Mutational analysis of an antibody Fv directed at a putative pterin-4-alpha-carbinolamine dehydratase

A helical glutamate, contacted by both antibody chains in the starting model, was the most distinctive residue of the site on the target, a putative pterin-4-alpha-carbinolamine dehydratase. All structures and binding outcomes described here were computed, and none was measured.

The target sequence was: MSDKLSDTARKTTLEPLLENGWSMVEGRDAIHKEFKFGDFTEAFGFMTRAAIWAEKWNHHPEWFNVYNKVQITLTTHDVDGLSSLDVKLARKFDGLVG

The starting Fv was: VH: QVQLQESGPGLVKPSETLSLTCTVSGFSDGRNFYHWVRQAPGKGLEWLGVIYHNGKTFYNTPFTSRLTISVDTSKNQFSLKLSSVTAADTAVYYCARVQPNKGTHWGQGTLVTVSS VL: EIVLTQSPDFQSVTPKEKVTITCRASQSVDLYLHWYQQKPDQSPKLLIKHASRLESGIPSRFSGSGSGTDFTLTINSLEAEDAATYYCQQNLEYPFTFGQGTKLEIK

Backbone model:
């Protein structure tokens, strides 16, 4: 079970994610990113690959898809905020895009 | 096109404070991360630290006691102050701006020599 | 702190040949590894982002590969203008770090 991110981890690991396109969600301790693809098939393929990792790590995104866009929000309900799993999964999703 | 320009004294005496300003041309909107990187003559690149548009900072470990980075959004400027300098701080100092998902732009660099 | 070690430190190469530069990270940086080119008296220029993603305006002879700890920059048909120093850089976590650089000269 992951714990809520410490202040140190937020500075050293979470803040660099914001440089890589993730943003804080207003009013929630959560991160969000919109991924844009060439068409629906590419977007859905990304979601399928992402789902494999989400299931492997037993940590699932809140997400929304319209055509070539996938919006992903990550947070951890067990700790009512961001955990190390959210950061880990965010990094994995960035890697699936390239 | 975004342009960044470093400015400040090229010569600083030992034990004094090195002070540089980076002016970013054009309107700066959205999320921006502003970095300072330096390069001693004949050496590699050394990351000094970052300031986010909202004033949050992170400094590289060797510099945490001597380095201050600040931003003035009304002037489209961010600055670096490095206190208690020695000859080891002689370097070309670069400023850079990162816009997530858009790109990274570098200034042309300014040489600062620390000499008595 | 994540240390990036490049190889080789220096390479003298013939035009039109293939050049390979490696970067090894002391711990995994996932795909948060980037390649810069720096010509004498110029600022660094981003070539490749996220290990393999070529920046806009960069010639297709440049390519990158790798993930985790082992990364490679490849120049498939070297041109005279490619004489420069090349740096890898990670932005997985603060503090950000650069490799020591690889200086590339044309014979």
């Amino acid at each position: 079970m992951s714990d809520k991110l410490s202040d140190t981890a937020r500075k050293t690991t979470l803040e660099p994610l914001l440089e890589n396109g993730w943003s804080m969600v207003e009013g929630r301790d959560a991160i969000h990113k919109e991924f844009k693809f060439g068409d629906f098939t590419e977007a859905f393929g990304f979601m399928t690959r992402a789902a494999i990792w989400a299931e492997k790590w037993n940590h699932h995104p809140e997400w929304f898809n319209v055509y070539n866009k996938v919006q992903i929000t990550l947070t951890t309900h067990d700790v009512d905020g961001l955990s190390s799993l959210d950061v880990k999964l965010a990094r994995k999703f960035d890697g699936l895009v390239g | 096109q975004v342009q960044l320009q470093e400015s400040g004294p090229g010569l600083v005496k030992p034990s004094e404070t090195l002070s540089l300003t980076c002016t970013v041309s054009g309107f700066s909107d959205g999320r921006n991360f502003y970095h300072w990187v330096r390069q001693a003559p004949g050496k590699g690149l050394e990351w000094l630290g970052v300031i986010y548009h909202n004033g949050k900072t992170f400094y590289n470990t060797p510099f945490t006691s001597r380095l201050t980075i600040s931003v003035d959004t009304s002037k489209n400027q961010f600055s670096l102050k490095l206190s208690s300098v020695t000859a080891a701080d002689t370097a070309v100092y670069y400023c850079a701006r990162v816009q997530p998902n858009k790109g990274t732009h570098w200034g042309q660099g300014t040489l600062v020599t620390v000499s008595s | 702190e994540i240390v990036l070690t490049q190889s080789p430190d220096f390479q003298s190469v013939t035009p039109k040949e293939k050049v390979t530069i490696t970067c090894r990270a002391s711990q995994s940086v996932d795909l948060y590894l980037h390649w810069y080119q720096q010509k004498p008296d110029q600022s660094p220029k981003l070539l490749i982002k996220h290990a393999s993603r070529l920046e806009s305006g960069i010639p297709s002879r440049f390519s990158g590969s790798g993930s985790g700890t082992d990364f490679t920059l490849t120049i498939n048909s070297l041109e005279a203008e490619d004489a420069a120093t090349y740096y890898c850089q990670q932005n997985l976590e603060y503090p950000f770090t650069f490799g020591q650089g690889t200086k590339l000269e044309i014979k």

Numbering is sequential along each chain. Antibody residues are labelled heavy or light, and unlabelled residues, including that glutamate, Glu19, belong to the target. Each variant was made from the best design so far, termed the template.

Light Asn91Val replaced a residue that hydrogen-bonded to Asn20 through both backbone and side chain. The variant was predicted to engage the target about as tightly as the template, which was retained. The backbone bond survived and heavy Tyr52 came against Glu15, suggesting that the side-chain bond was dispensable.

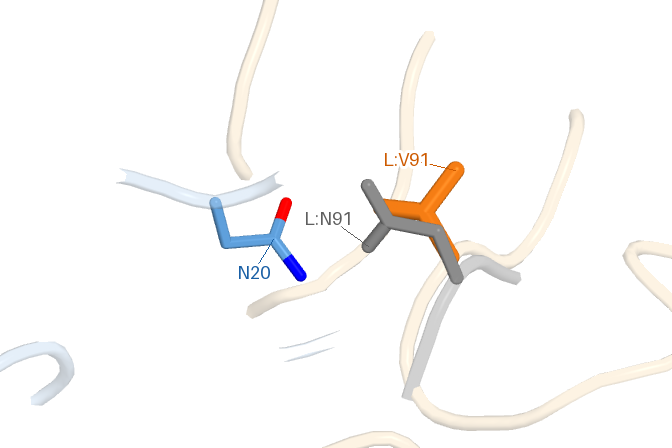
Light Asn91Val beside target Asn20, with the old side chain gray, the new one orange and the target blue. Here and below, any dashes link polar atoms that lie close in one sampled model; a bond that most other predictions lack is treated as absent in the text.

Heavy Phe33Leu removed a ring that lay against Leu18 and Glu19. Binding was predicted to be far poorer. No reliable pose emerged, perhaps because leucine, though hydrophobic, lacked the broad, flat face of phenylalanine.

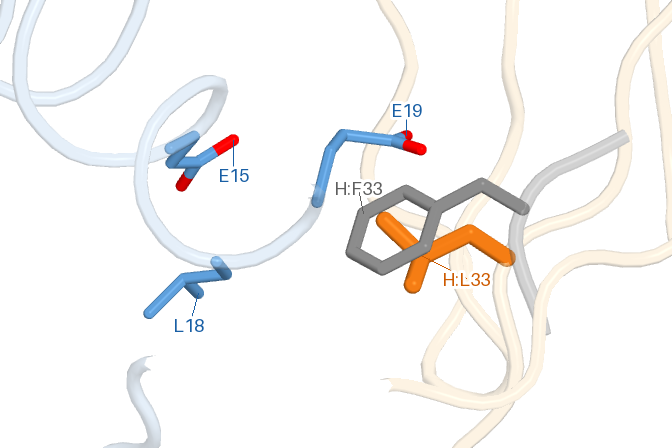
Heavy Phe33Leu with target Glu15, Leu18 and Glu19.

Heavy Phe33Met, light Asn91Leu and light Tyr94Val altered both preceding positions and a tyrosine that touched Glu15 and Pro16, hydrogen-bonded to Glu19 and shared a backbone bond with Thr12. The template was expected to remain much the better binder. The variant could not be placed with confidence, and although it had lost two aromatic rings, no single mutation could be blamed.

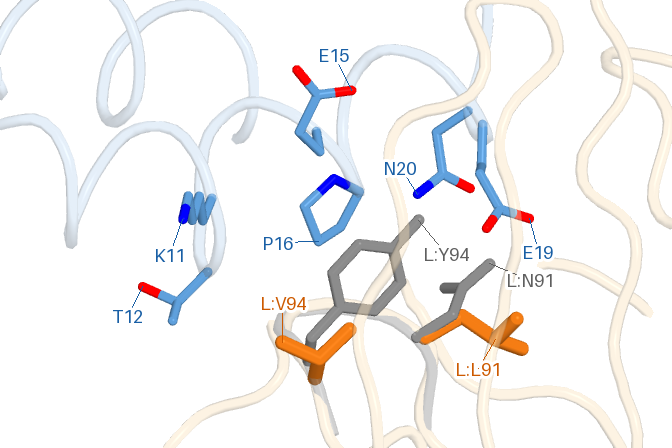
Light Tyr94Val and Asn91Leu, laid onto the earlier pose, with target Thr12, Glu15, Pro16, Glu19 and Asn20.

Light Leu31Asp put a carboxylate where leucine had rested on Gly95. The computed result was a large loss of binding. The complex had no dependable pose, plausibly because a nonpolar contact had given way to a charge repelled by nearby Asp94.

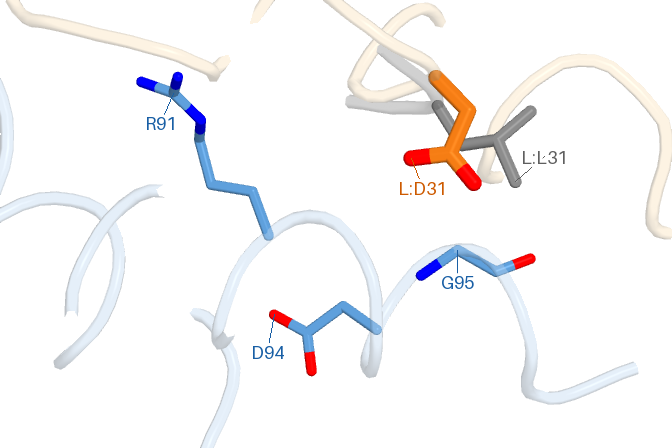
Light Leu31Asp with target Arg91, Asp94 and Gly95.

Heavy Phe33Arg exchanged the ring over Leu18 and Glu19 for a flexible cation. Here the mutation sharply lowered predicted binding. Arginine kept both contacts and formed salt bridges with Glu15 and Glu19, but amid gains elsewhere, heavy Phe58 left Thr12, heavy Pro100 left Glu19 and light Tyr94 left Glu15. Complementary charge apparently could not repay the disturbed packing.

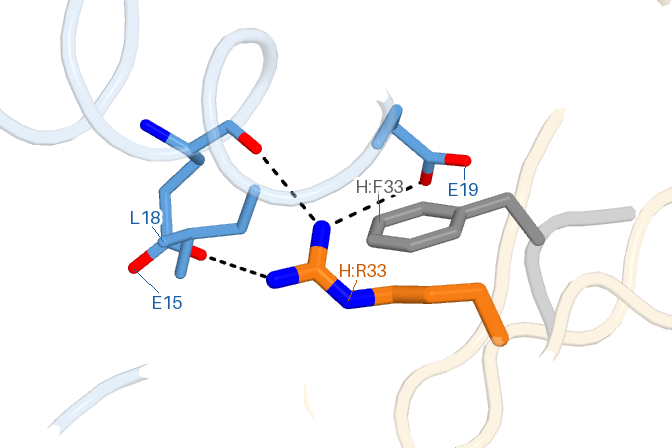
Heavy Phe33Arg with target Glu15, Leu18 and Glu19.

Heavy Phe33His presented a smaller, polar ring to the same two residues. This binder was predicted to engage the target far less tightly than the template. Histidine touched both and hydrogen-bonded to Glu19, but that glutamate lost heavy Pro100 and its bond to light Tyr94. The position seemed to need a large nonpolar ring.

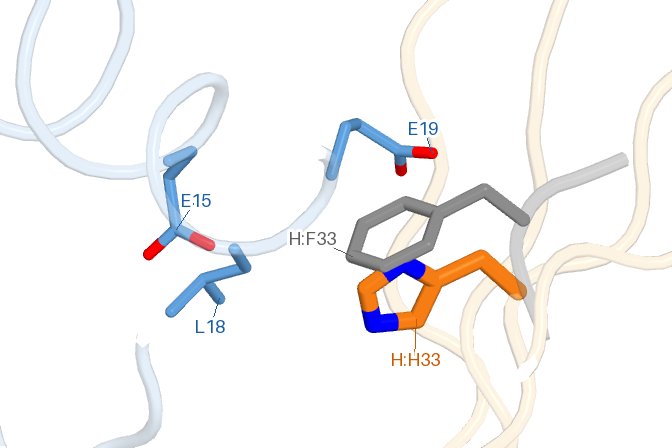
Heavy Phe33His with target Glu15, Leu18 and Glu19.

Light Leu92Asp changed a side chain lying against Arg91. Binding was expected to be much poorer. Aspartate nevertheless made a salt bridge and a backbone hydrogen bond to Arg91, which also paired with light Asp30. These contacts did not explain the loss, although the cost of stripping water from a carboxylate may have contributed.

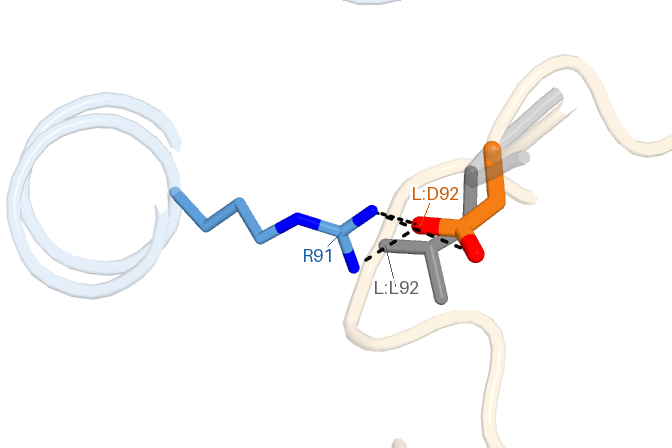
Light Leu92Asp with target Arg91.

Heavy His35Ser, heavy Asn101Gln and light Glu93Ser were made together. The histidine had hydrogen-bonded to Glu19, whereas the asparagine only grazed Gly21 and Lys33, and the glutamate Thr12, Thr13 and Pro16. The template was predicted to bind far better than this variant, for which no convincing pose was found. Loss of the Glu19 bond was a plausible cause, but was not tested alone.

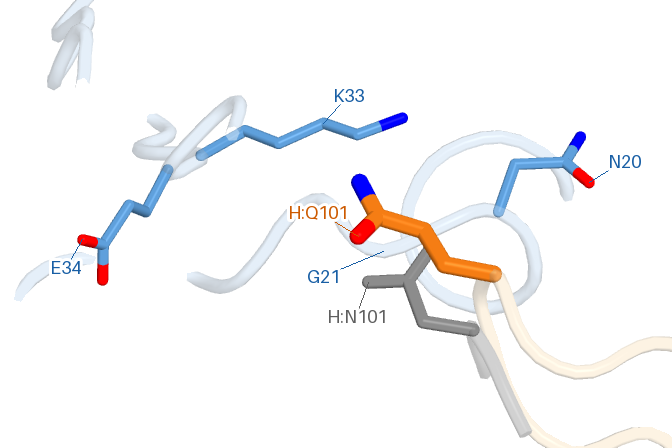
Heavy Asn101Gln with target Asn20, Gly21, Lys33 and Glu34.

Light Phe96Tyr added a hydroxyl to a ring contacting Pro16 and Glu19. The prediction was a gain in binding, and the variant became the template. Tyrosine preserved both contacts and replaced light Tyr94 as a hydrogen-bond partner of Glu19, which also met heavy Val98. The benefit probably came from supplying a donor without sacrificing the ring.

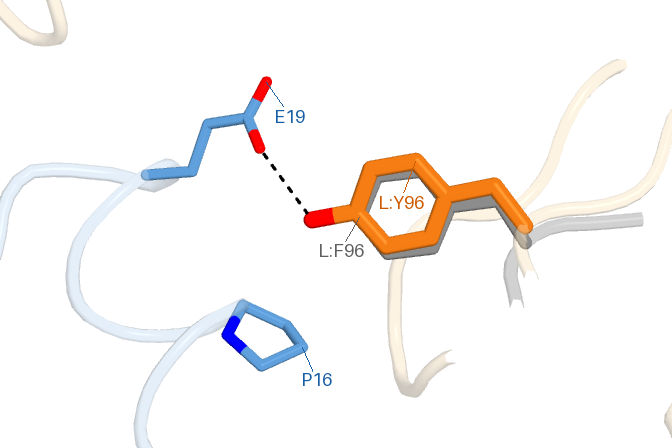
Light Phe96Tyr with target Pro16 and Glu19.

Heavy Arg31Phe was combined with light Asp30Lys and light Glu93Lys. The arginine had touched Ser23 and hydrogen-bonded to the backbones of Leu18 and Trp22, while the aspartate brushed Arg91 and the glutamate Thr12, Thr13 and Pro16. Together the mutations greatly lowered modelled binding. The Fv shifted, bringing heavy Phe31 to His32 and light Lys30 to Asp29 and the like-charged Arg10, with light Lys93 lacking a stable partner. The charge reversals may have disfavored the original position near Arg91.

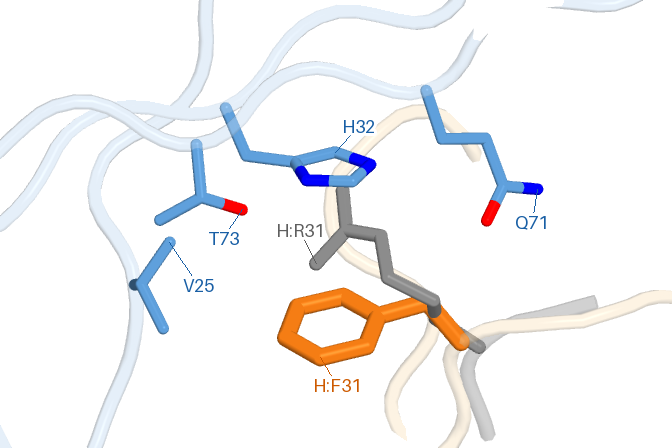
Heavy Arg31Phe, with the old binder laid onto the new pose, near target Val25, His32, Gln71 and Thr73.

Light Tyr94Asp replaced a residue that covered Thr12, Glu15 and Pro16 and bonded backbone to backbone with Thr12. The variant was predicted to hold the target far less tightly than the template. Its placement was uncertain, consistent with lost aromatic packing and an added negative charge near Glu15 and Glu19.

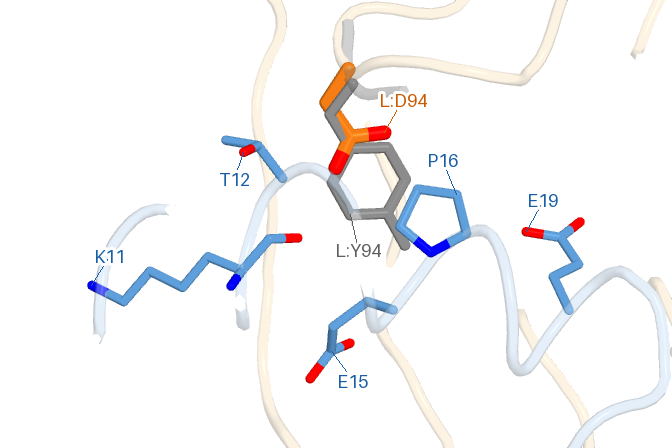
Light Tyr94Asp, laid onto the earlier pose, with target Lys11, Thr12, Glu15, Pro16 and Glu19.

Light Glu93Asp shortened the acid that skimmed Thr12, Thr13 and Pro16. Binding was computed to be poorer. The aspartate gained a salt bridge with Arg91, so the contacts offered no clear explanation.

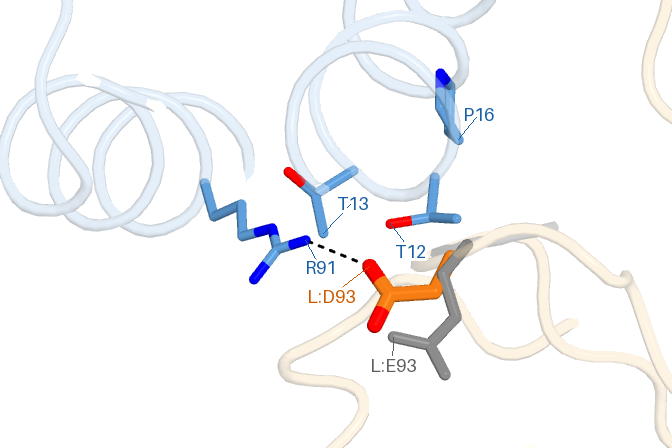
Light Glu93Asp with target Thr12, Thr13, Pro16 and Arg91.

Heavy Tyr52Arg changed a residue in marginal contact with Glu15. The variant was predicted to outperform the template as a binder and took its place. Arginine formed a salt bridge with Glu15, probably turning an underused position into a useful partner for this acid.

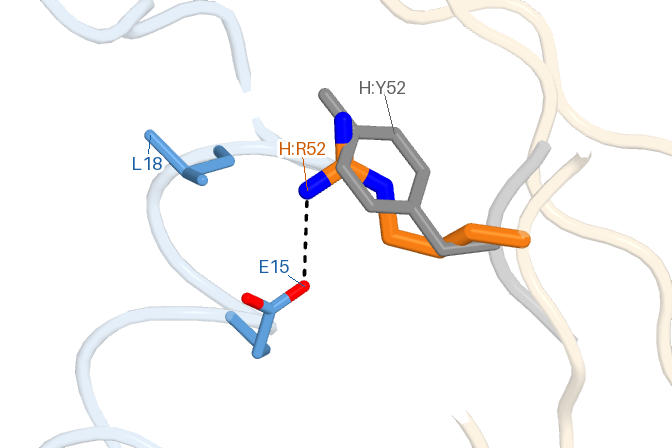
Heavy Tyr52Arg with target Glu15 and Leu18.

Heavy Arg31Lys, heavy Arg52Glu and light Asn91Ser altered, respectively, the contacts with Leu18, Trp22 and Ser23, the new Glu15 bridge, and the bonds to Asn20. The predicted outcome was a large loss of binding. In a displaced pose, heavy Lys31 lay near the like charge of Arg28, heavy Glu52 had no lasting contact, and light Ser91 scarcely reached Glu26 and Gly27. Repulsion between heavy Glu52 and Glu15 may have contributed, though it was not isolated.

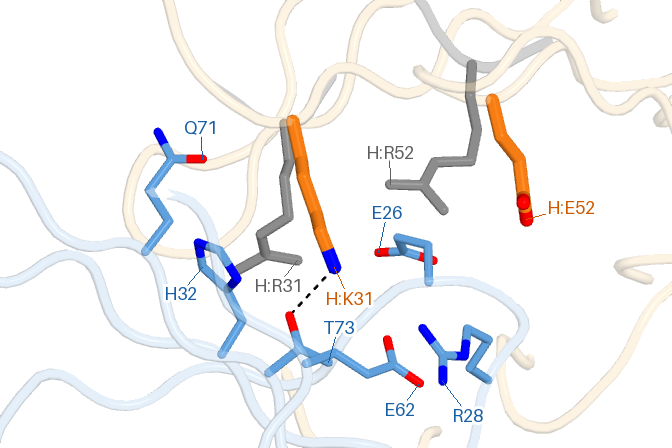
Heavy Arg31Lys and Arg52Glu, with the old binder laid onto the new pose, near target Glu26, Arg28, His32 and Glu62.

Heavy Arg31Phe was then made alone, removing the arginine that touched Ser23 and bonded to the Leu18 and Trp22 backbones. Here predicted binding held roughly steady, and the template was kept. Phenylalanine settled against Leu18, perhaps offsetting the lost bonds. This mutation by itself therefore seemed insufficient to explain the loss seen when it accompanied the two light-chain lysines.

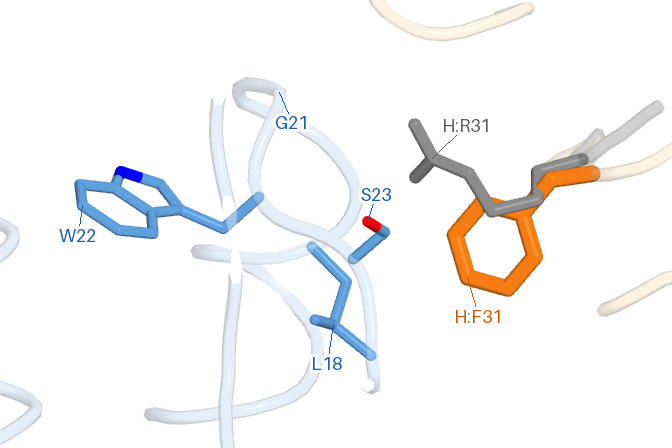
Heavy Arg31Phe with target Leu18, Gly21, Trp22 and Ser23.

Light Val29Ile, light Leu31Ile and light Leu92Ala were introduced together. The valine had no persistent target contact, light Leu31 rested on Gly95, and light Leu92 met Arg91 through packing and a backbone hydrogen bond. The variant was predicted to engage the target more tightly than the template and was carried forward. Light Ile31 touched both Asp94 and Gly95, while light Ile29 and light Ala92 made only glancing contacts. Arg91 gained a hydrogen bond from the backbone of light Ser28, along with packing and a salt bridge from light Asp30. The first light-chain loop may have fitted the helix better, but the credit belonged to the mutations as a group.

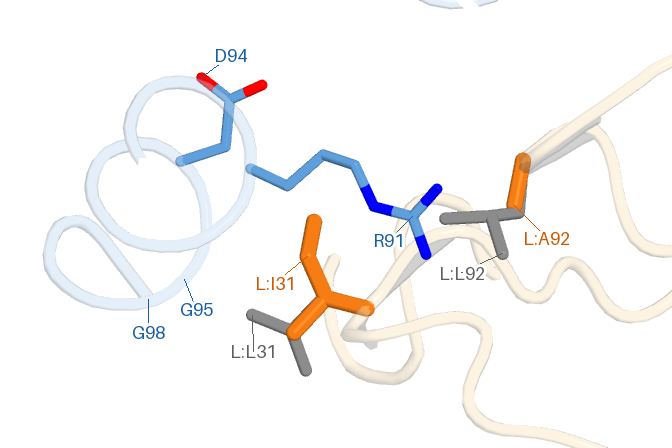
Light Leu92Ala and Leu31Ile with target Arg91, Asp94, Gly95 and Gly98.

This design was the best overall and was predicted to bind far better than the starting Fv, with a confidently modelled interface. It carried heavy Tyr52Arg and the light-chain mutations Val29Ile, Leu31Ile, Leu92Ala and Phe96Tyr.

Its sequence was: VH: QVQLQESGPGLVKPSETLSLTCTVSGFSDGRNFYHWVRQAPGKGLEWLGVIRHNGKTFYNTPFTSRLTISVDTSKNQFSLKLSSVTAADTAVYYCARVQPNKGTHWGQGTLVTVSS VL: EIVLTQSPDFQSVTPKEKVTITCRASQSIDIYLHWYQQKPDQSPKLLIKHASRLESGIPSRFSGSGSGTDFTLTINSLEAEDAATYYCQQNAEYPYTFGQGTKLEIK

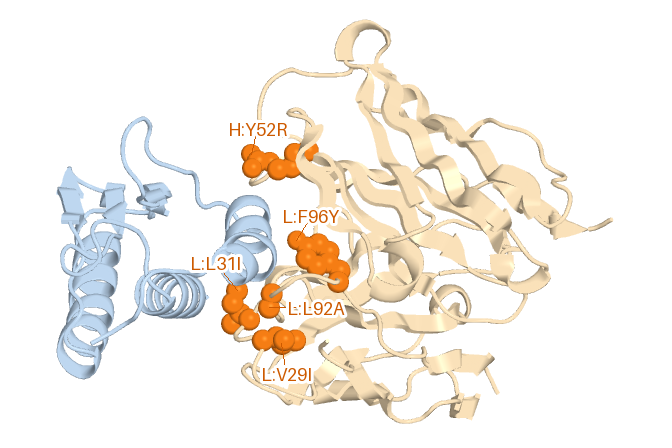
The final complex, with the target pale blue, the binder pale orange and side chains differing from the start as orange spheres.

Overall, the predictions favored surrounding Glu19 with rings and neutral hydrogen-bond partners: phenylalanine at heavy 33, tyrosine at light 96 and, less certainly, histidine at heavy 35. They favored tyrosine at light 94 over Thr12 and Pro16, and arginine at heavy 52 joining heavy Lys56 at Glu15. Along the helix bearing Arg91, Asp94 and Gly95, the preferred arrangement kept light Asp30 and light Tyr32, with nonpolar side chains at light 29, 31 and 92. Heavy 31 tolerated phenylalanine, and light 91 tolerated valine. The predictions disfavored leucine, arginine or histidine at heavy 33 and aspartate at light 31, 92, 93 or 94, even where a new salt bridge formed. Added polar contacts were favored where they preserved existing packing or, as at heavy 52, recruited a nearly idle residue to Glu15.